# Shaping a Minibinder for a Bacterial RES Family Protein

The surface this binder covers is made mostly of loops, together with a short helical stretch and the edge of a strand. It belongs to a bacterial RES family NAD+ phosphorylase, and the binder is a helical protein of 93 residues.

Target sequence: MELWRISRFPDLAGLGGLKYAGRWHSSGREIVYFADSLAAAMLEILIHLEIQEDEIPLGYLALQVACPDDMTVDTLSVTADAWQEDLAATRKAGDAWLKDNTTALARVPSAVLQDTTNFLLNPRHPDAARLVLQSRKPLRFDPRLIKRMRQPT

Starting binder: QSLKEKYREIKSRNRPSELFDFLVENKGKLEITPEMLVEFIKELLDKFDLSDEEVKEEYIEYLYFYRDKAKEIGIEFSEENFQELKEKVKNAQ

The two are predicted to dock like this:
């Protein structure tokens, strides 16, 4: 199974989680977010950049990570219909998973793209070492993707 | 078996939050010097690719975060030790 991440950081240490909260975690713990494809990872970062930036800054990398087929992967459940708007609920679920430390990987739904699975990595779990960074390359894309996302409707 | 052996084991995993959780849980039970934490942070920094200047800036911010976390458990870095860590990040290739 392949996992994808777009990041300035060329490693999977997840140190950003120490300082910054995300949808599935409170600040204070190492965590890494993955998408199930490079295209899904690109959509996640384009949505983020449209809110905060006019163009993608230099230094972003596309990280391709291999996960062994026999790796145990948990699934975090959200039951509320409007879970995408409930950061307290999604953070509670992710924080509990990090604390329990029962798996290195967990499946979560994407809040950006329906019927899409994202993944969380807990770097504390011993099985995190079984992930293999297959490539880390400068992110390249057609710049018209940014222009189209900024066009008025 | 011993807290010293557990400390060495946890330190070897290179996970800052795990080390700080252990030190909080065992506050006052181990003699941890500021120099021991400086060595841990140096070893951690050696594992990262710090060649990008914007990555360096982010890792400087993590040094301030580590200093604040150490203070919470009663460990203070000397000004000299903290400048040494900042120079290590700035000079990384």
């Amino acid at each position: 199974m392949e996992l994808w991440r777009i990041s300035r950081f060329p490693d999977l240490a997840g140190l950003g989680g120490l300082k910054y909260a995300g949808r599935w975690h409170s600040s204070g713990r190492e965590i890494v977010y993955f998408a199930d494809s490079l295209a899904a990872a690109m959509l996640e970062i384009l949505i983020h950049l449209e809110i905060q930036e006019d163009e993608i800054p230099l230094g972003y990398l596309a990280l391709q990570v291999a996960c062994p087929d026999d790796m145990t992967v948990d699934t975090l459940s959200v039951t509320a219909d409007a879970w995408q708007e409930d950061l307290a609920a999604t953070r509670k679920a992710g924080d509990a998973w990090l604390k329990d430390n029962t798996t290195a990987l967990a499946r979560v739904p994407s809040a950006v793209l329906q019927d899409t699975t994202n993944f969380l990595l807990n770097p504390r779990h011993p099985d995190a070492a079984r992930l293999v960074l297959q490539s880390r390359k400068p992110l390249r894309f057609d710049p018209r993707l940014i222009k189209r996302m900024r066009q008025p409707t | 078996q011993s807290l010293k052996e557990k400390y060495r084991e946890i330190k070897s995993r290179n996970r800052p939050s795990e080390l700080f959780d252990f030190l909080v849980e065992n506050k006052g039970k181990l003699e941890i010097t500021p120099e021991m934490l400086v060595e841990f942070i140096k070893e951690l920094l050696d594992k990262f690719d710090l060649s990008d200047e914007e990555v360096k800036e982010e890792y400087i911010e993590y040094l301030y975060f580590y200093r604040d976390k150490a203070k919470e458990i009663g460990i203070e870095f000397s000004e000299e030790n903290f400048q040494e860590l900042k120079e290590k990040v700035k000079n990384a290739q």

Every structure and outcome here is computed, and none comes from a laboratory measurement. Each round makes one substitution in the best design so far and is judged against that design.

## Binder helix 2 and the loop before it

What happens when Glu18Asp shortens an acidic side chain in helix 2?

Result: the prediction is essentially unchanged, and the starting design stays. The binder's Glu18 rests against the target's Arg124, and Asp18 keeps that contact while adding a salt bridge. However, the binder's Ser17 loses its hydrogen bonds to Arg124, and its Arg15 no longer leans on the target's Pro123. The new bridge may simply offset what its neighbours give up.

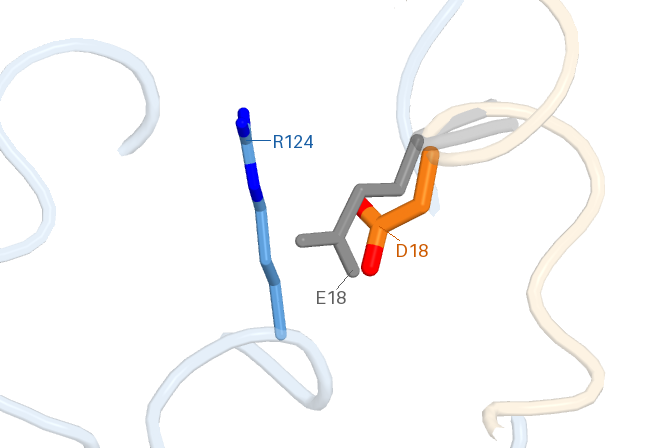
Glu18Asp beside target Arg124, with the old side chain in gray, the new one in orange and the target in blue. Only one of the repeated predictions is pictured each time, with dashes for its possible hydrogen bonds; a bond that most other predictions lack is treated as absent in the text.

And what if Glu18Gln keeps the length but removes the charge?

Result: a large predicted loss. The variant cannot be placed reliably on the target, so no new contacts can be read. Since aspartate is tolerated and the similarly sized glutamine is not, negative charge near the target's Arg124 probably matters more than length, even without a direct salt bridge.

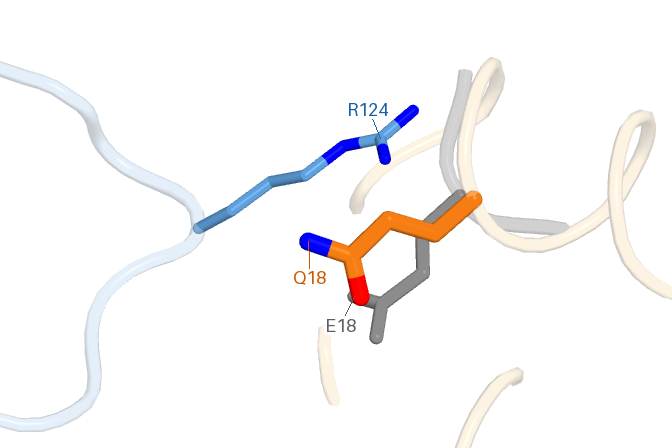
Glu18Gln near target Arg124, with the variant laid onto the earlier design's pose.

How does the loop respond to Arg15Gly?

Result: the substitution brings a predicted loss, and the binder's position becomes uncertain. Its Arg15 lies against the target's Pro123 and hydrogen bonds to that residue's backbone. Glycine offers no side chain and makes a loop more flexible, and either effect could be responsible.

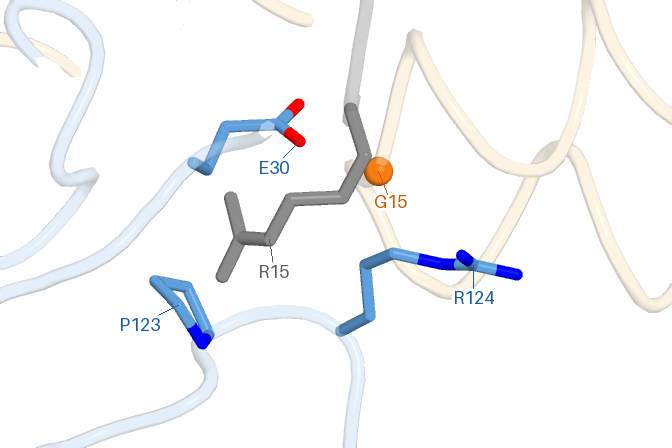
Arg15Gly with target Glu30, Pro123 and Arg124.

## Along binder helix 4

Does the extra carbon of Val55Ile make a difference?

Result: predicted binding holds about level, so valine stays. The binder's Val55 touches the target's Phe9, whereas Ile55 touches Arg8, and the binder's Asp49 loses contact with the target's Pro10. Either branched side chain appears to fit, with the larger one changing partners to no net benefit.

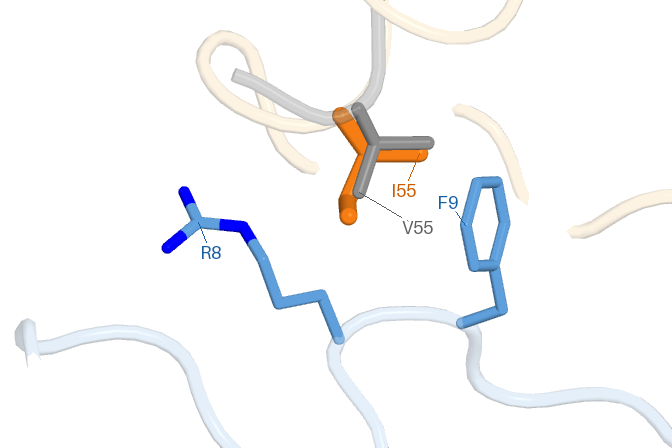
Val55Ile with target Arg8 and Phe9.

What follows from reversing a charge with Glu61Arg?

Result: the predicted loss is large, with no dependable binding arrangement. The binder's Glu61 forms a salt bridge with the target's Lys19. Arginine would replace that attraction with two neighbouring positive charges, a likely reason for the drop.

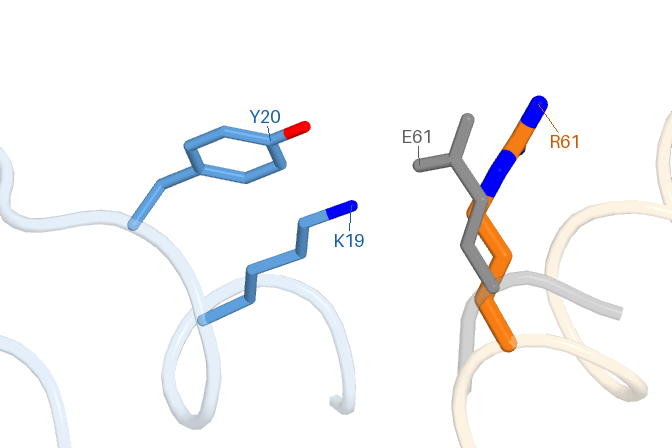
Glu61Arg with target Lys19 and Tyr20.

How does Phe65Met, a flexible chain in place of a ring, compare?

Result: neither a predicted gain nor a loss, and the starting design remains the reference. The binder's Phe65 sits against the target's Leu18, while Met65 reaches both Leu18 and Lys19. The binder's Glu58 also gains contact and a hydrogen bond with the target's Tyr20. The ring seems dispensable, though added contacts do not guarantee a better design.

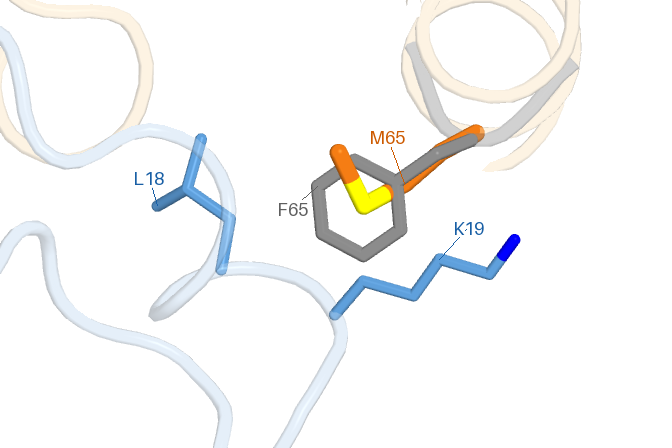
Phe65Met with target Leu18 and Lys19.

What about a branched side chain at the same place, Phe65Leu?

Result: a predicted gain, making this the best design so far. Leu65 keeps the hydrophobic contact with the target's Leu18. Elsewhere, the binder's Glu54 settles against the target's Arg8, and its Glu58 hydrogen bonds to Tyr20. Methionine allows that hydrogen bond too, so the bond alone cannot explain the gain. A more compact side chain may let the helix sit better.

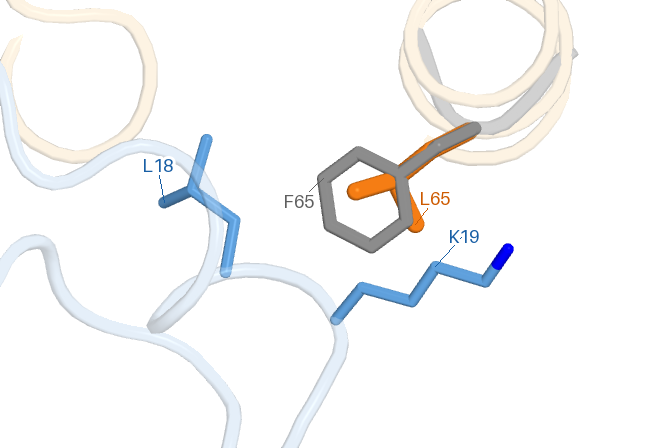
Phe65Leu with target Leu18 and Lys19.

Where does trimming further, with Leu65Val, lead?

Result: predicted binding gains again, and Val65 is carried forward. Valine trades the target's Leu18 for Lys19, whose side chain has a hydrocarbon stem suited to nonpolar contact. The binder's Tyr66 now covers Leu18. The smaller residue plausibly makes room for its neighbour, so that both target side chains have a partner.

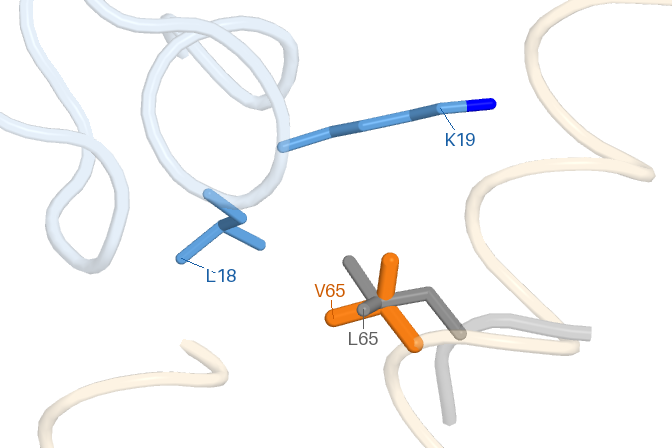
Leu65Val with target Leu18 and Lys19.

## The loop and helix 2 revisited

What does Arg15His do to the design carrying Val65?

Result: this round gives a predicted gain, and His15 joins the best design so far. Like the arginine in the preceding design, histidine touches the target's Pro123 and Arg124 and hydrogen bonds to the backbone of Pro123. The binder's Asp49 recovers a salt bridge with the target's Arg136, while its Ser17 loses a backbone hydrogen bond to Arg124.

These contacts do not clearly account for the gain. One possibility is that a mostly neutral histidine does the same job without putting positive charge beside Arg124. Unlike glycine, it still has a side chain to offer.

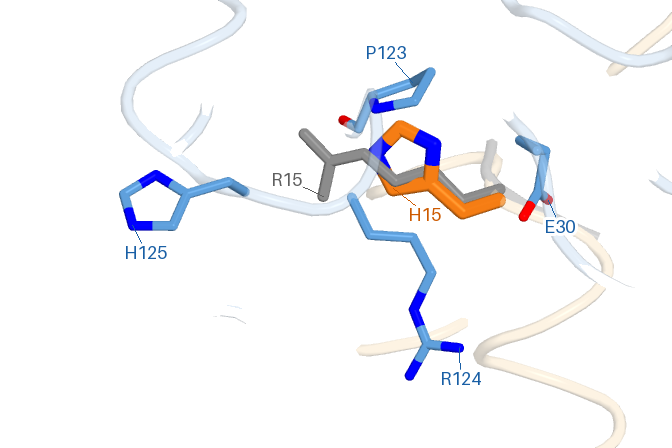
Arg15His with target Glu30, Pro123, Arg124 and His125.

How does helix 2 take an aromatic ring, Asp21Phe?

Result: a large loss is predicted, and the variant has no trustworthy placement. In the best design so far, the binder's Asp21 forms salt bridges with the target's Arg29 and Arg124. Phenylalanine can make neither, and probably puts bulk where these arginines favor a negative partner.

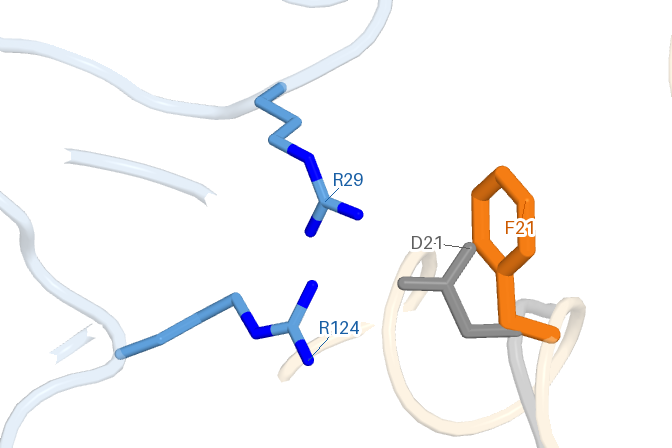
Asp21Phe near target Arg29 and Arg124, with the variant laid onto the earlier design's pose.

What is the effect of Pro16Tyr at the start of that helix?

Result: predicted binding suffers a large loss. The binder's Pro16 nestles against the target's Leu15 and Leu18. Tyr16 gives up both and makes a backbone hydrogen bond to the target's Glu30. The binder's Ser17 also loses its hydrogen bond to Arg124, and its Glu54 and Val55 lose contact with Arg8. Proline's small, rigid ring probably both fits the leucines and sets the start of the helix.

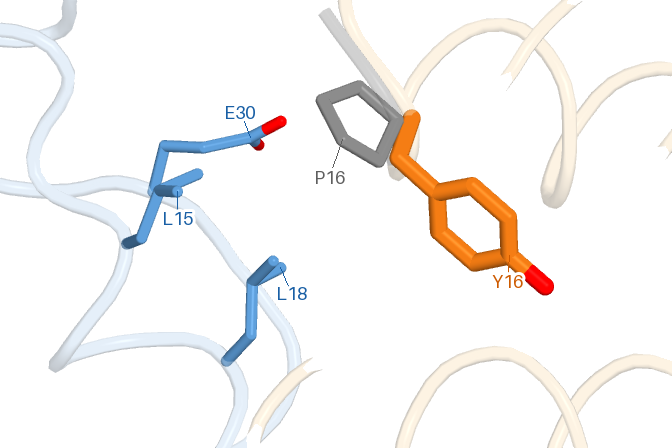
Pro16Tyr with target Leu15, Leu18 and Glu30.

## The approach to helix 4 and its early turns

What comes of making a binder loop more hydrophobic with Asp52Leu?

Result: a predicted loss, so aspartate stays. Asp52 only grazes the target's Arg8 and Gly59, whereas Leu52 reaches Pro10. The binder's Ser17 regains its backbone hydrogen bond to Arg124, but Asp49 parts from the target's Pro10, Glu54 from Arg8 and Glu58 from the ring of Tyr20. Leucine seems to win its contact at the expense of nearby residues.

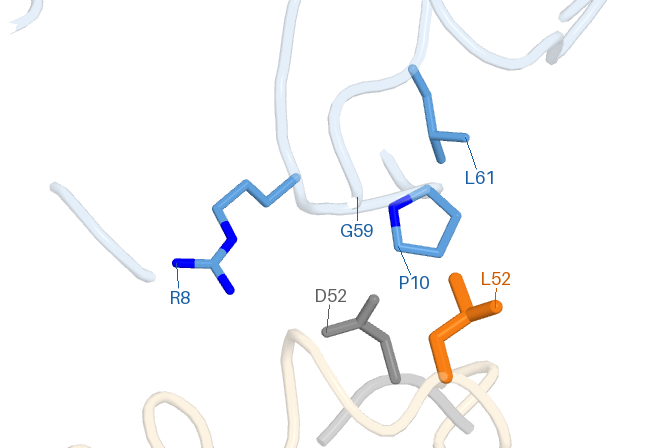
Asp52Leu with target Arg8, Pro10, Gly59 and Leu61.

How does the charge reversal Glu58Arg fare?

Result: the model predicts a loss. The binder's Glu58 touches the target's Phe9 and Tyr20 and hydrogen bonds to the tyrosine, while Arg58 keeps only Phe9. The binder also loses Asp21's salt bridge to Arg29, Asp49's contact with Pro10 and Glu54's with Arg8. Either the new positive charge or the missing link to Tyr20 could be the cause.

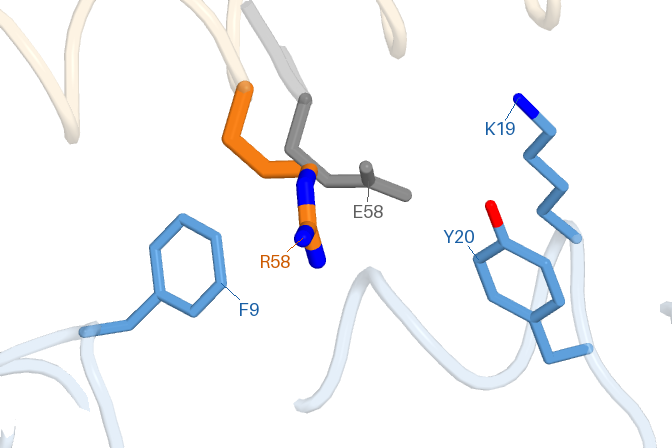
Glu58Arg with target Phe9, Lys19 and Tyr20.

What if that position is small and neutral instead, as in Glu58Ala?

Result: here too there is a predicted loss, and Glu58 is retained. Ala58 touches the target's Arg8 and Phe9 but not Tyr20. The binder's Val55 and Tyr59 gain Pro10, and its Glu61 bridges to Arg8. Meanwhile His15 loses its packing with the target's Pro123, Asp21 its bridge to Arg29 and Asp49 its contact with Pro10.

Added positive charge cannot explain both losses at this position. Both variants lack the acid and its link to Tyr20, which suggests that glutamate helps hold the binder in register.

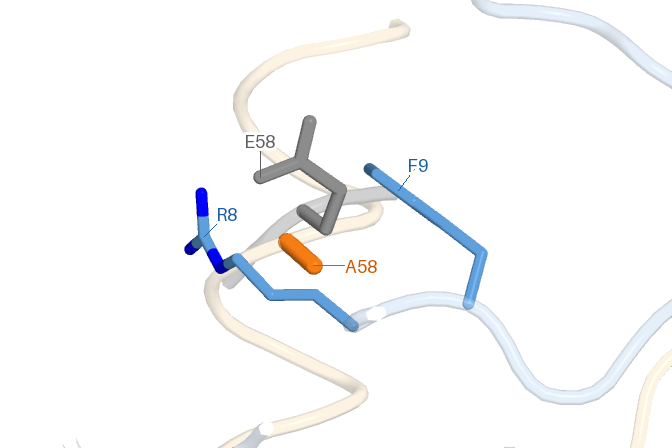
Glu58Ala with target Arg8 and Phe9, with the old binder laid onto the new pose.

How does Glu54Val, replacing an acid with a hydrophobic residue, affect the design?

Result: no appreciable change is predicted, and Glu54 stays. Both side chains lie against the target's Arg8, although with valine the binder's Asp49 loses its salt bridge to Arg136. Glu54 bridges to Arg8 in the starting design but not in the best design so far, so its charge may contribute little here.

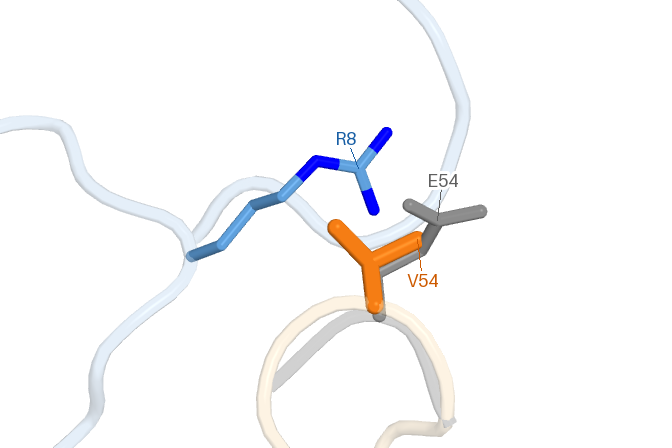
Glu54Val beside target Arg8.

## The whole interface

The best design overall carries Arg15His/Phe65Val. It shows a large predicted gain over the start, and its interface is modelled with confidence.

Final binder: QSLKEKYREIKSRNHPSELFDFLVENKGKLEITPEMLVEFIKELLDKFDLSDEEVKEEYIEYLYVYRDKAKEIGIEFSEENFQELKEKVKNAQ

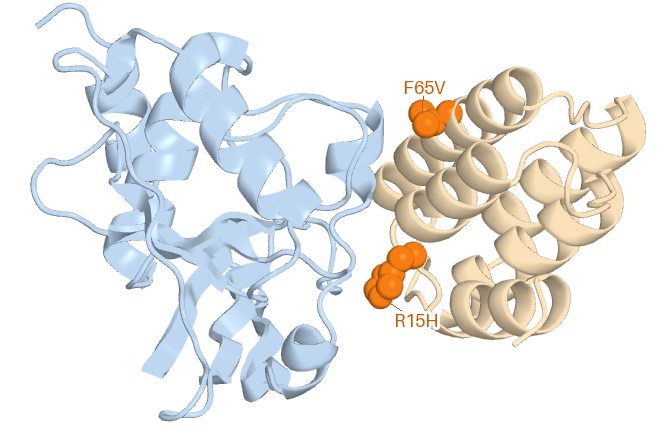
The final complex, with the target in pale blue, the binder in pale orange and the side chains that differ from the start as orange spheres.

The predictions favor a binder that answers this target's positive charges with acids: Asp21 for the target's Arg29 and Arg124, glutamate or aspartate at position 18 near Arg124, and Glu61 for Lys19. They also favor Glu58 beside the target's Tyr20, and histidine at position 15 against Pro123, with the binder's Ser17 hydrogen bonding to Glu30 and Arg124.

For the nonpolar surface, they favor compact side chains: Pro16 against the target's Leu15 and Leu18, and Val65 against Lys19, with Tyr66 covering Leu18. The binder's Phe48, Tyr59 and Tyr62 also surround the target's Leu15, though no round tests them. Positions 54 and 55 tolerate the substitutions tried. The changes to avoid, on these predictions, are removing the acids at 18, 21, 58 or 61, placing glycine at 15, putting a bulky ring at 16 and introducing leucine at 52.